# Shaping a nanobody against a Rieske domain-containing protein

The target is a bacterial Rieske domain-containing protein.

Target sequence: MSVQFPLTNLLPNRGVAALLPGDVQVAVFRTSDDRVYALSNIDPFSRAAVMSRGIVGDRDGVPVAVSPMHKNAFDLRTGVCVDDPEVSLAVFPVRVDAGMVMVGAP

Starting nanobody: QVQLVESGGGLAQAGGSLRLSCAASGRTSSVDLMAWFRQPPGKEREFVAAGAFDVGITYYADSVKGRFTISRDNAKNTVYLQMNSLKPEDTAVYYCAARPFGSSLTNRDSLYWGQGTQVTVSS

This is the structural model for those sequences.
Amino acid sequence: MSVQFPLTNLLPNRGVAALLPGDVQVAVFRTSDDRVYALSNIDPFSRAAVMSRGIVGDRDGVPVAVSPMHKNAFDLRTGVCVDDPEVSLAVFPVRVDAGMVMVGAP
Amino acid sequence: QVQLVESGGGLAQAGGSLRLSCAASGRTSSVDLMAWFRQPPGKEREFVAAGAFDVGITYYADSVKGRFTISRDNAKNTVYLQMNSLKPEDTAVYYCAARPFGSSLTNRDSLYWGQGTQVTVSS
């Protein structure tokens, strides 16, 4: 099952929250080069559903989302915490097709 | 499902090298990250290295950075761990792991696991 929304709802360098079936909260990010990424919205350190409000940035060429709670940076491509690789956010399939962002599990 | 089979473990002298292999089969398109973990005697299983090879990214635990290299043989769907400058502290059972979409490395029960291969480093 998947969820979709218009790409225009997701501003460059911003994130939005989306809800997949089964109450799975996903943070969907758009970078300035118009790539999209989907990670868990749950910050693994605080357990709060805040990642969509994180800062989209760059750490030495690595596109990251920075958690608003603890300033941890997560690699947008893999969900792995840059400073602590054993910690990661779940990654979800995402693509853009005909102006729609499509976020899918499995 | 994804099946993982490790090989290449054994005995090494301190300062030596070993190369571990992890052959992956099954629904490998459902995983986005391959990893190595290890369990030293009497300790919890700990992260060693991970690779997202479709995007060309690797990660290493600080204790192995500069000594170990994770890589993939694209032709055979095999992931390697090249272990150089081995220390007695590297003695452990080494496990290959695969992360399906929707899972995290933090939630170890959600990963696919191999059966493990013993690495013993003598001083």
């Amino acid at each position: 099952m998947s969820v979709q929304f218009p790409l225009t709802n997701l501003l460059p360098n911003r994130g939005v929250a989306a809800l997949l079936p089964g109450d799975v909260q996903v943070a969907v990010f758009r970078t300035s080069d118009d790539r999209v990424y989907a990670l868990s919205n749950i910050d693994p350190f605080s357990r709060a559903a805040v990642m969509s409000r994180g800062i989209v940035g760059d750490r030495d060429g690595v596109p990251v989302a920075v958690s608003p709670m603890h300033k941890n940076a997560f690699d947008l491509r893999t969900g792995v915490c840059v400073d602590d690789p054993e910690v990661s956010l779940a990654v979800f399939p995402v693509r853009v097709d005909a102006g729609m962002v499509m976020v899918g599990a499995p | 499902q994804v099946q993982l089979v490790e090989s290449g473990g054994g005995l090494a002298q301190a300062g030596g090298s070993l190369r571990l292999s992890c052959a992956a089969s099954g629904r490998t398109s459902s995983v986005d990250l391959m990893a190595w973990f290890r369990q030293p005697p009497g300790k919890e299983r700990e992260f060693v290295a991970a690779g997202a090879f479709d995007v060309g990214i690797t990660y290493y635990a600080d204790s192995v950075k500069g000594r170990f290299t994770i890589s993939r043989d694209n032709a055979k769907n095999t992931v390697y761990l090249q272990m150089n400058s081995l220390k007695p502290e590297d003695t452990a059972v080494y496990y290959c792991a695969a992360r399906p979409f929707g899972s995290s490395l933090t939630n170890r029960d959600s990963l696919y696991w191999g059966q493990g291969t013993q690495v013993t480093v003598s001083s």

Every structure and binding outcome here is a computed prediction, not a measurement.

## CDR1, CDR2 and their CDR3 partners

The first mutant carries Leu33→Trp in the binder's CDR1 (numbering runs sequentially along each chain). The original leucine only grazes target Val80. This substitution is expected to lower affinity for the target sharply. No reliable binding pose emerges, so the tryptophan's contacts are unknown. Its large ring may not fit the space, and the starting design remains the running best.

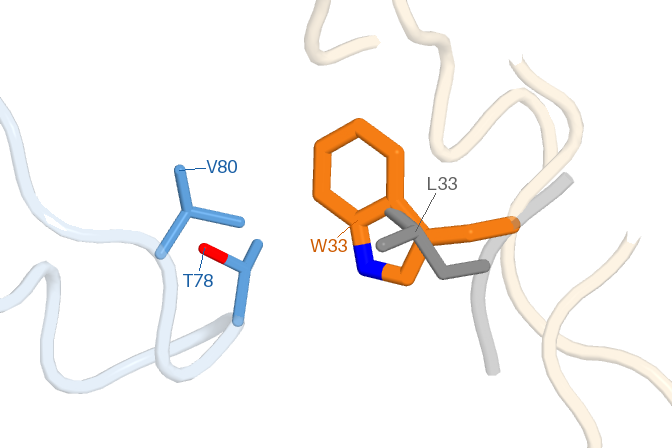
Leu33→Trp beside target Thr78 and Val80, with the old side chain in gray, the new one in orange and target residues in blue. The close-ups each come from a single predicted structure, whose polar contacts are dashed; the text goes by what most predictions agree on, which may be fewer bonds.

Next comes Ala52→Thr + Ser104→Trp. In CDR2, Ala52 brushes target Thr78, while Ser104 in CDR3 lightly touches target Ser88, Leu89 and Ala90. In the model, the pair seems to leave affinity intact, and it is not kept. Thr52 still only brushes Thr78, Trp104 rests against Ser88 and Ala90, and binder Thr106 loses its hydrogen bond to the Ser88 backbone. The added packing and lost bond may roughly cancel.

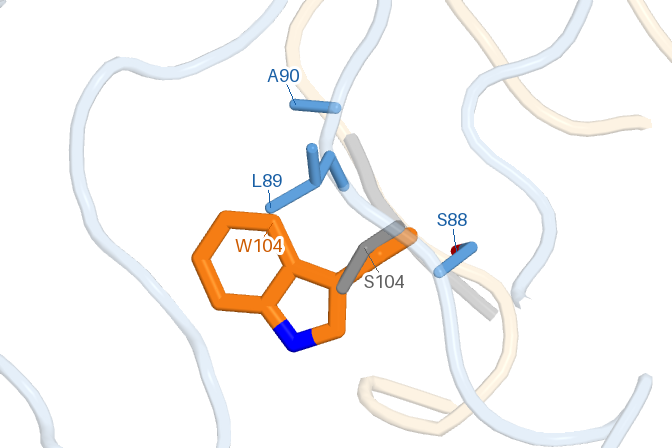
Ser104→Trp with target Ser88, Leu89 and Ala90.

Tyr59→Gln + Ser103→Gly alters the same loops. Tyr59 hydrogen-bonds to target Asp75 and Thr78 and lies against Thr78, Val80 and Pro85, while Ser103 skims target Leu89, Ala90 and Val91. The binder with this pair is predicted to underperform the running best by a wide margin, and its placement becomes uncertain. Glutamine can form hydrogen bonds but lacks a flat ring for packing, and glycine may loosen CDR3. Either could be responsible.

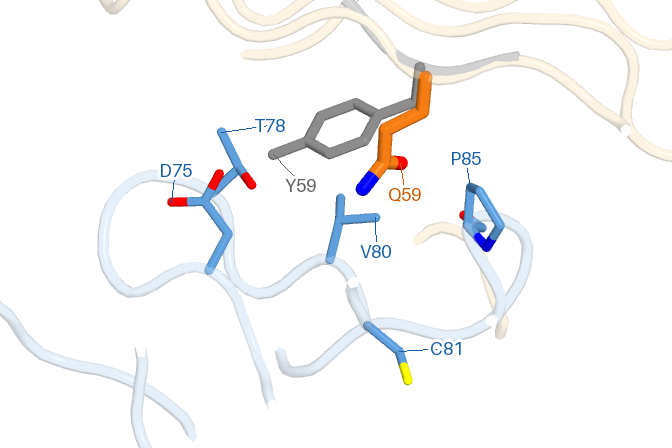
Tyr59→Gln laid onto the earlier design's pose, with target Asp75, Thr78, Val80, Cys81 and Pro85.

Leu33→Phe + Phe101→Leu replaces the leucine near target Val80 and a CDR3 ring that sits on target Val91, Phe92 and Pro93. Under these substitutions, the binder's computed affinity moves steeply downward. There is no dependable pose to inspect. Crowding at position 33 and reduced hydrophobic cover at 101 are both plausible, and this mutant alone cannot separate them.

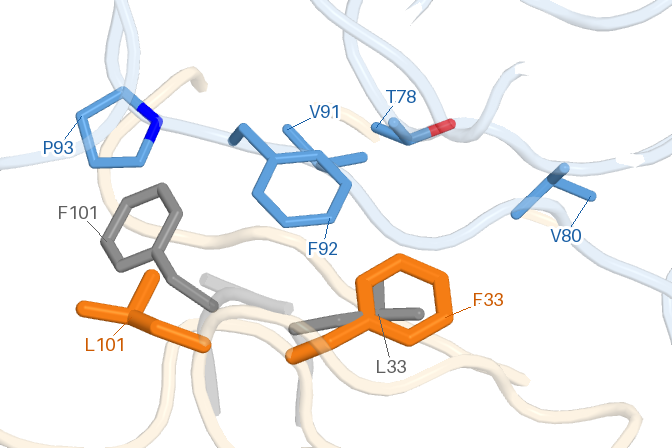
Leu33→Phe + Phe101→Leu with target Thr78, Val80, Val91, Phe92 and Pro93.

## Along the target loop from Glu86 to Pro93

Phe101→Tyr adds a hydroxyl to the ring covering target Val91, Phe92 and Pro93. This change in the binder is expected to leave affinity intact, and it is not carried forward. Tyrosine keeps the packing against Val91 and Pro93, though not Phe92, which suggests that the Phe92 contact is dispensable.

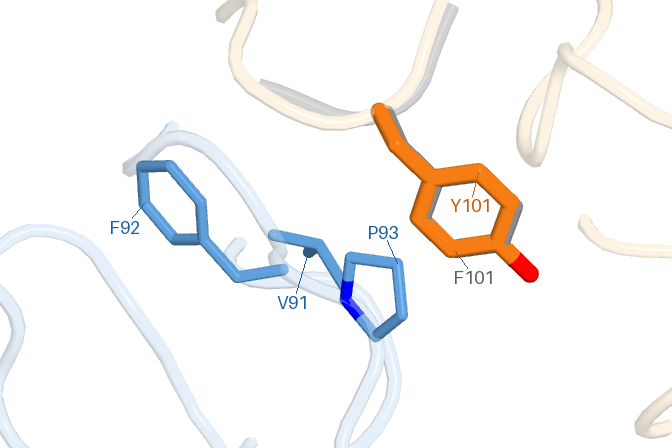
Phe101→Tyr beside target Val91, Phe92 and Pro93.

Arg108→Lys changes the CDR3 residue that forms a salt bridge with target Glu86. The substitution seems to leave predicted affinity about where it was, so arginine stays. Lysine retains the positive charge but has a shorter reach and makes no lasting target contact. The bridge may contribute little, as often happens when water competes for charged groups.

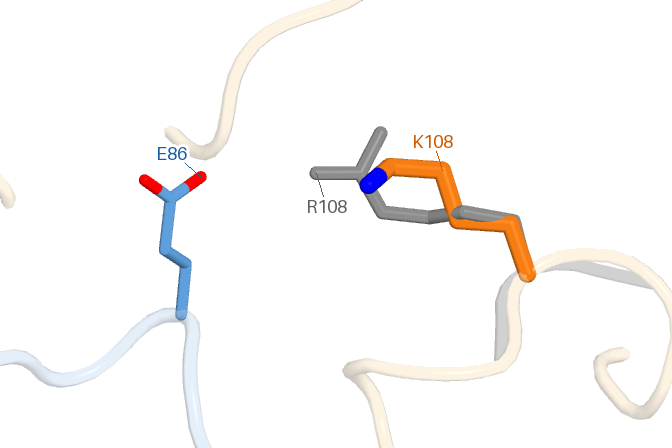
Arg108→Lys with target Glu86.

Phe101→Val + Ser104→Phe removes the ring on target Val91, Phe92 and Pro93 and adds one where serine grazes target Ser88, Leu89 and Ala90. In the prediction, this binder falls far short of the running best. It has no well-defined pose. Since the larger tryptophan is tolerated at 104 in another pairing, suspicion falls on valine being too short to cover the patch, although neither change is tested alone.

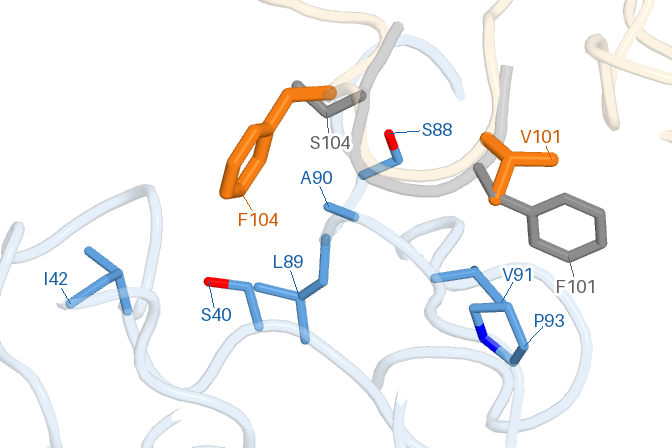
Phe101→Val + Ser104→Phe with target Ser40, Ile42, Ser88, Leu89, Ala90, Val91 and Pro93.

Leu33→Asp + Ser104→Asn changes residues in light contact with the target, the leucine at Val80 and the serine at Ser88 through Ala90. Under this pair, modelled affinity drops a long way. The binder cannot be placed with confidence. A charge in place of a possibly sheltered leucine could be costly, but the asparagine may share the blame.

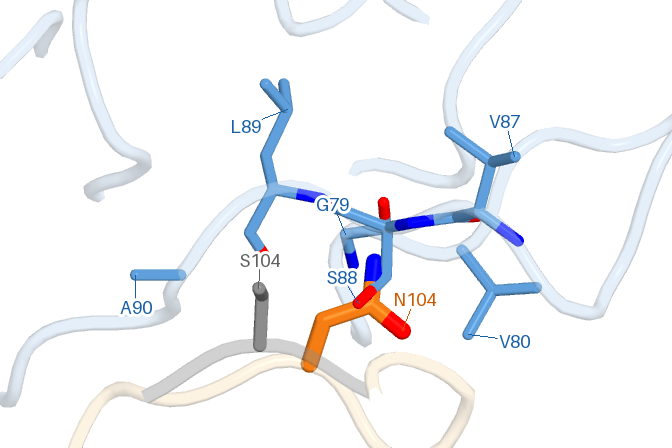
Ser104→Asn laid onto the earlier design's pose, with target Gly79, Val80, Val87, Ser88, Leu89 and Ala90.

Thr106→Phe replaces the CDR3 side chain that hydrogen-bonds to the backbone of target Ser88. It is expected to lower affinity for the target, and is set aside. The ring packs against target Val87 but cannot make that bond. The bond also vanishes in the Trp104 mutant without a net penalty, so a bulky, rigid ring beside polar backbone may be part of the cost.

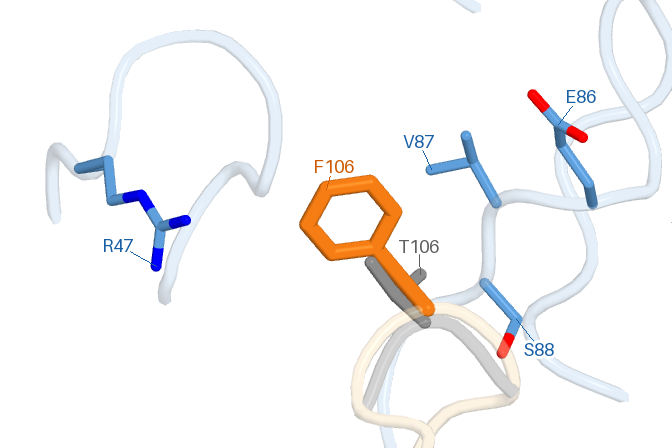
Thr106→Phe with target Arg47, Glu86, Val87 and Ser88.

## Around target Arg77, Val80 and Pro85

Leu33→Ala trims the side chain that just reaches target Val80 to a methyl group. This seems to diminish predicted affinity greatly, and no convincing pose remains. So faint a contact does not explain so large a loss. With both larger and smaller replacements faring poorly, leucine may serve to support the binder's own loops in their binding shape.

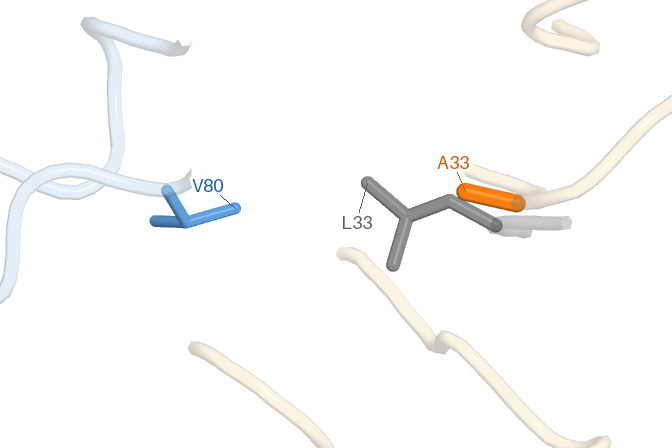
Leu33→Ala beside target Val80.

Leu105→Phe enlarges a CDR3 residue whose backbone hydrogen-bonds to target Ser88. The binder with this substitution is predicted to match the running best, which stays in place. The backbone bond survives, as it needs no particular side chain. The ring gains packing against target Glu86, perhaps offset by binder Thr106 losing its bond to the Ser88 backbone.

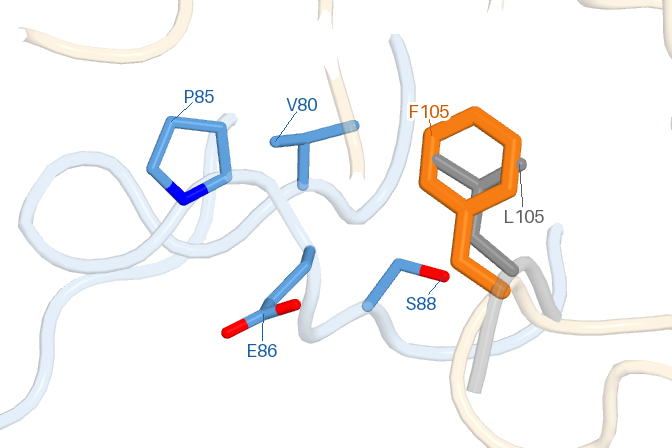
Leu105→Phe with target Val80, Pro85, Glu86 and Ser88.

Val55→Leu lengthens a CDR2 side chain that has no consistent contact with the target. Under this substitution, the binder's computed affinity moves upward. Leu55 now leans on target Arg77, as binder Ile57 already does. Arginine has a hydrocarbon stem beneath its charged tip, and leucine's extra reach probably lets it use that surface. This mutant becomes the running best.

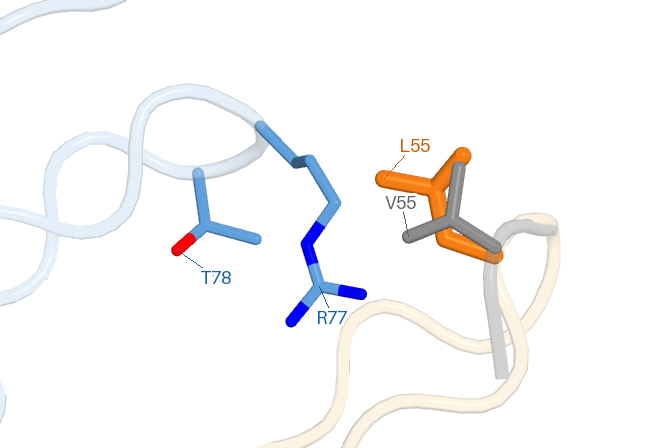
Val55→Leu beside target Arg77 and Thr78.

With Leu55 in place, Tyr59→Leu replaces the residue that bonds to target Asp75 and Thr78 and packs against Thr78, Val80 and Pro85. The substitution is expected to lower affinity severely, and it yields no trustworthy pose. Leucine offers hydrophobic bulk without hydrogen bonds, roughly the reverse of the earlier glutamine. This site probably needs both the ring and the hydroxyl of tyrosine.

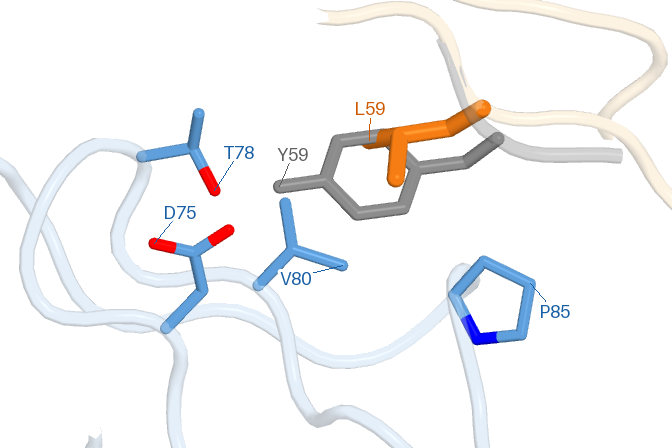
Tyr59→Leu with target Asp75, Thr78, Val80 and Pro85.

## CDR3 against target Val87 to Pro93

Phe101→Leu now appears alone. In the running best, the phenylalanine rests on target Val91 and Pro93. The change seems to leave modelled affinity intact and is not adopted. Leucine touches the same residues, so a sufficiently large hydrophobic side chain appears to serve without being aromatic. That points to Leu33→Phe as the likelier cause of the earlier pair's decline, though the backgrounds differ at position 55.

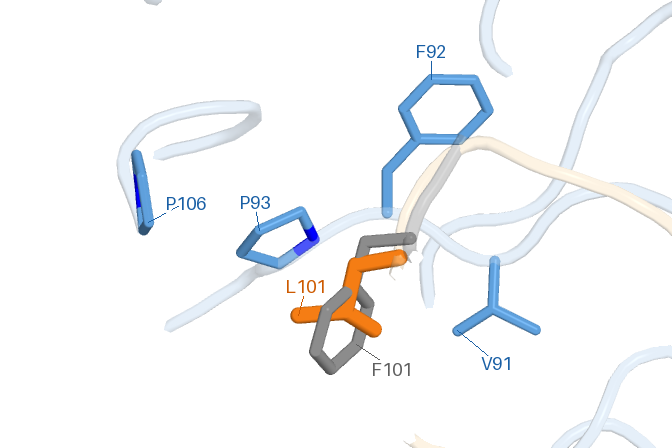
Phe101→Leu with target Val91, Phe92, Pro93 and Pro106.

In Ser104→Ala + Asn107→Asp, the old serine skims target Ser88, Leu89 and Ala90, and the asparagine has no stable target partner. The binder with this pair is predicted to outbind the running best, and both substitutions are carried forward. The contacts do not explain why: Ala104 touches the same residues just as lightly, Asp107 finds no steady partner, and binder Thr106 loses its bond to the Ser88 backbone. A shift in the loop's preferred shape is possible, but neither substitution can be credited alone.

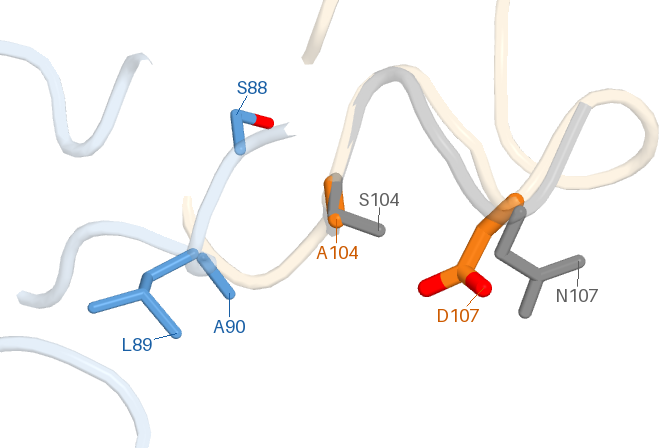
Ser104→Ala + Asn107→Asp with target Ser88, Leu89 and Ala90.

Thr106→Gln changes a residue that, in the new running best, packs against target Val87. Under this substitution, predicted affinity moves strongly upward, and the change is kept. Glutamine preserves the Val87 contact and restores the hydrogen bond to the target's Ser88 backbone, while binder Leu105 gains packing against Ser88. A flexible stem ending in an amide probably lets it pack and bond at once, whereas phenylalanine offers only packing.

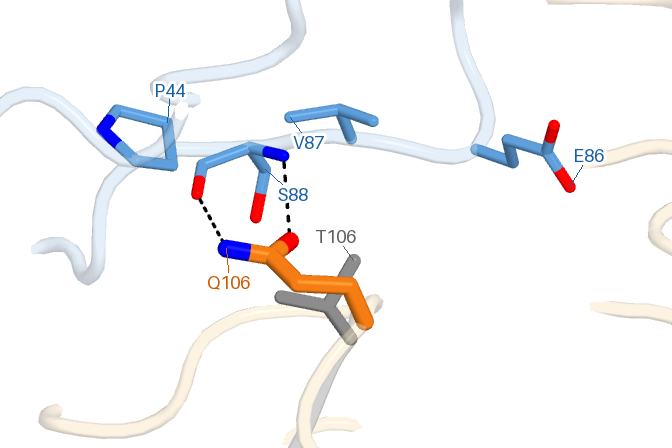
Thr106→Gln with target Pro44, Glu86, Val87 and Ser88.

## The whole interface

The overall best design carries Val55→Leu + Ser104→Ala + Thr106→Gln + Asn107→Asp. It is predicted to bind far better than the starting nanobody, with a confidently modelled interface.

Final sequence: QVQLVESGGGLAQAGGSLRLSCAASGRTSSVDLMAWFRQPPGKEREFVAAGAFDLGITYYADSVKGRFTISRDNAKNTVYLQMNSLKPEDTAVYYCAARPFGSALQDRDSLYWGQGTQVTVSS

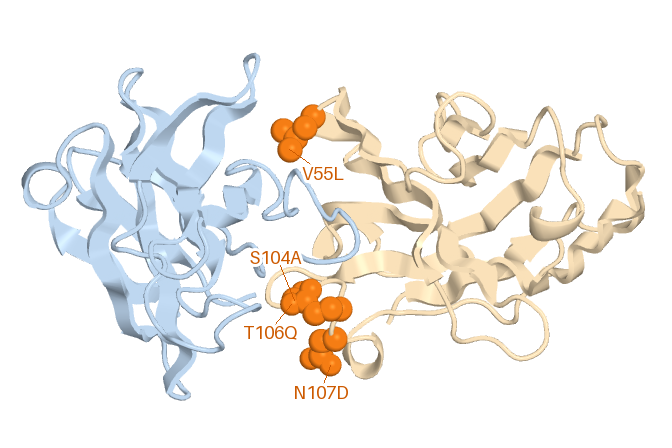
The final complex, with the target in pale blue, the binder in pale orange and side chains that differ from the start as orange spheres.

The predictions favor a binder that combines packing with hydrogen bonds to the target's loop backbone. In CDR3, Arg99 bonds to the backbone of target Thr78 and Leu89 and also to Ser88, Gly102 pairs backbone to backbone with target Val91, and the Leu105 backbone bonds to Ser88. Framework Phe47 covers target Pro85 and Glu86. Of these binder residues, only Leu105 is tested, and it tolerates phenylalanine.

Among the binder side chains explored, the predictions favor tyrosine at 59 for its ring and hydroxyl, leucine at 55 to reach target Arg77, and glutamine at 106 to engage target Val87 and Ser88 together. Position 101 suits a sizeable hydrophobic group over target Val91 and Pro93, whether phenylalanine, tyrosine or leucine. Binder Ala104 and Asp107 are favored as a pair, while the salt bridge from Arg108 appears optional.

They argue against replacing binder Tyr59, putting phenylalanine at 106 and, less certainly, shrinking 101 to valine. They also favor leaving Leu33 alone: it hardly meets the target, yet every mutant that changes it is predicted to bind far more weakly.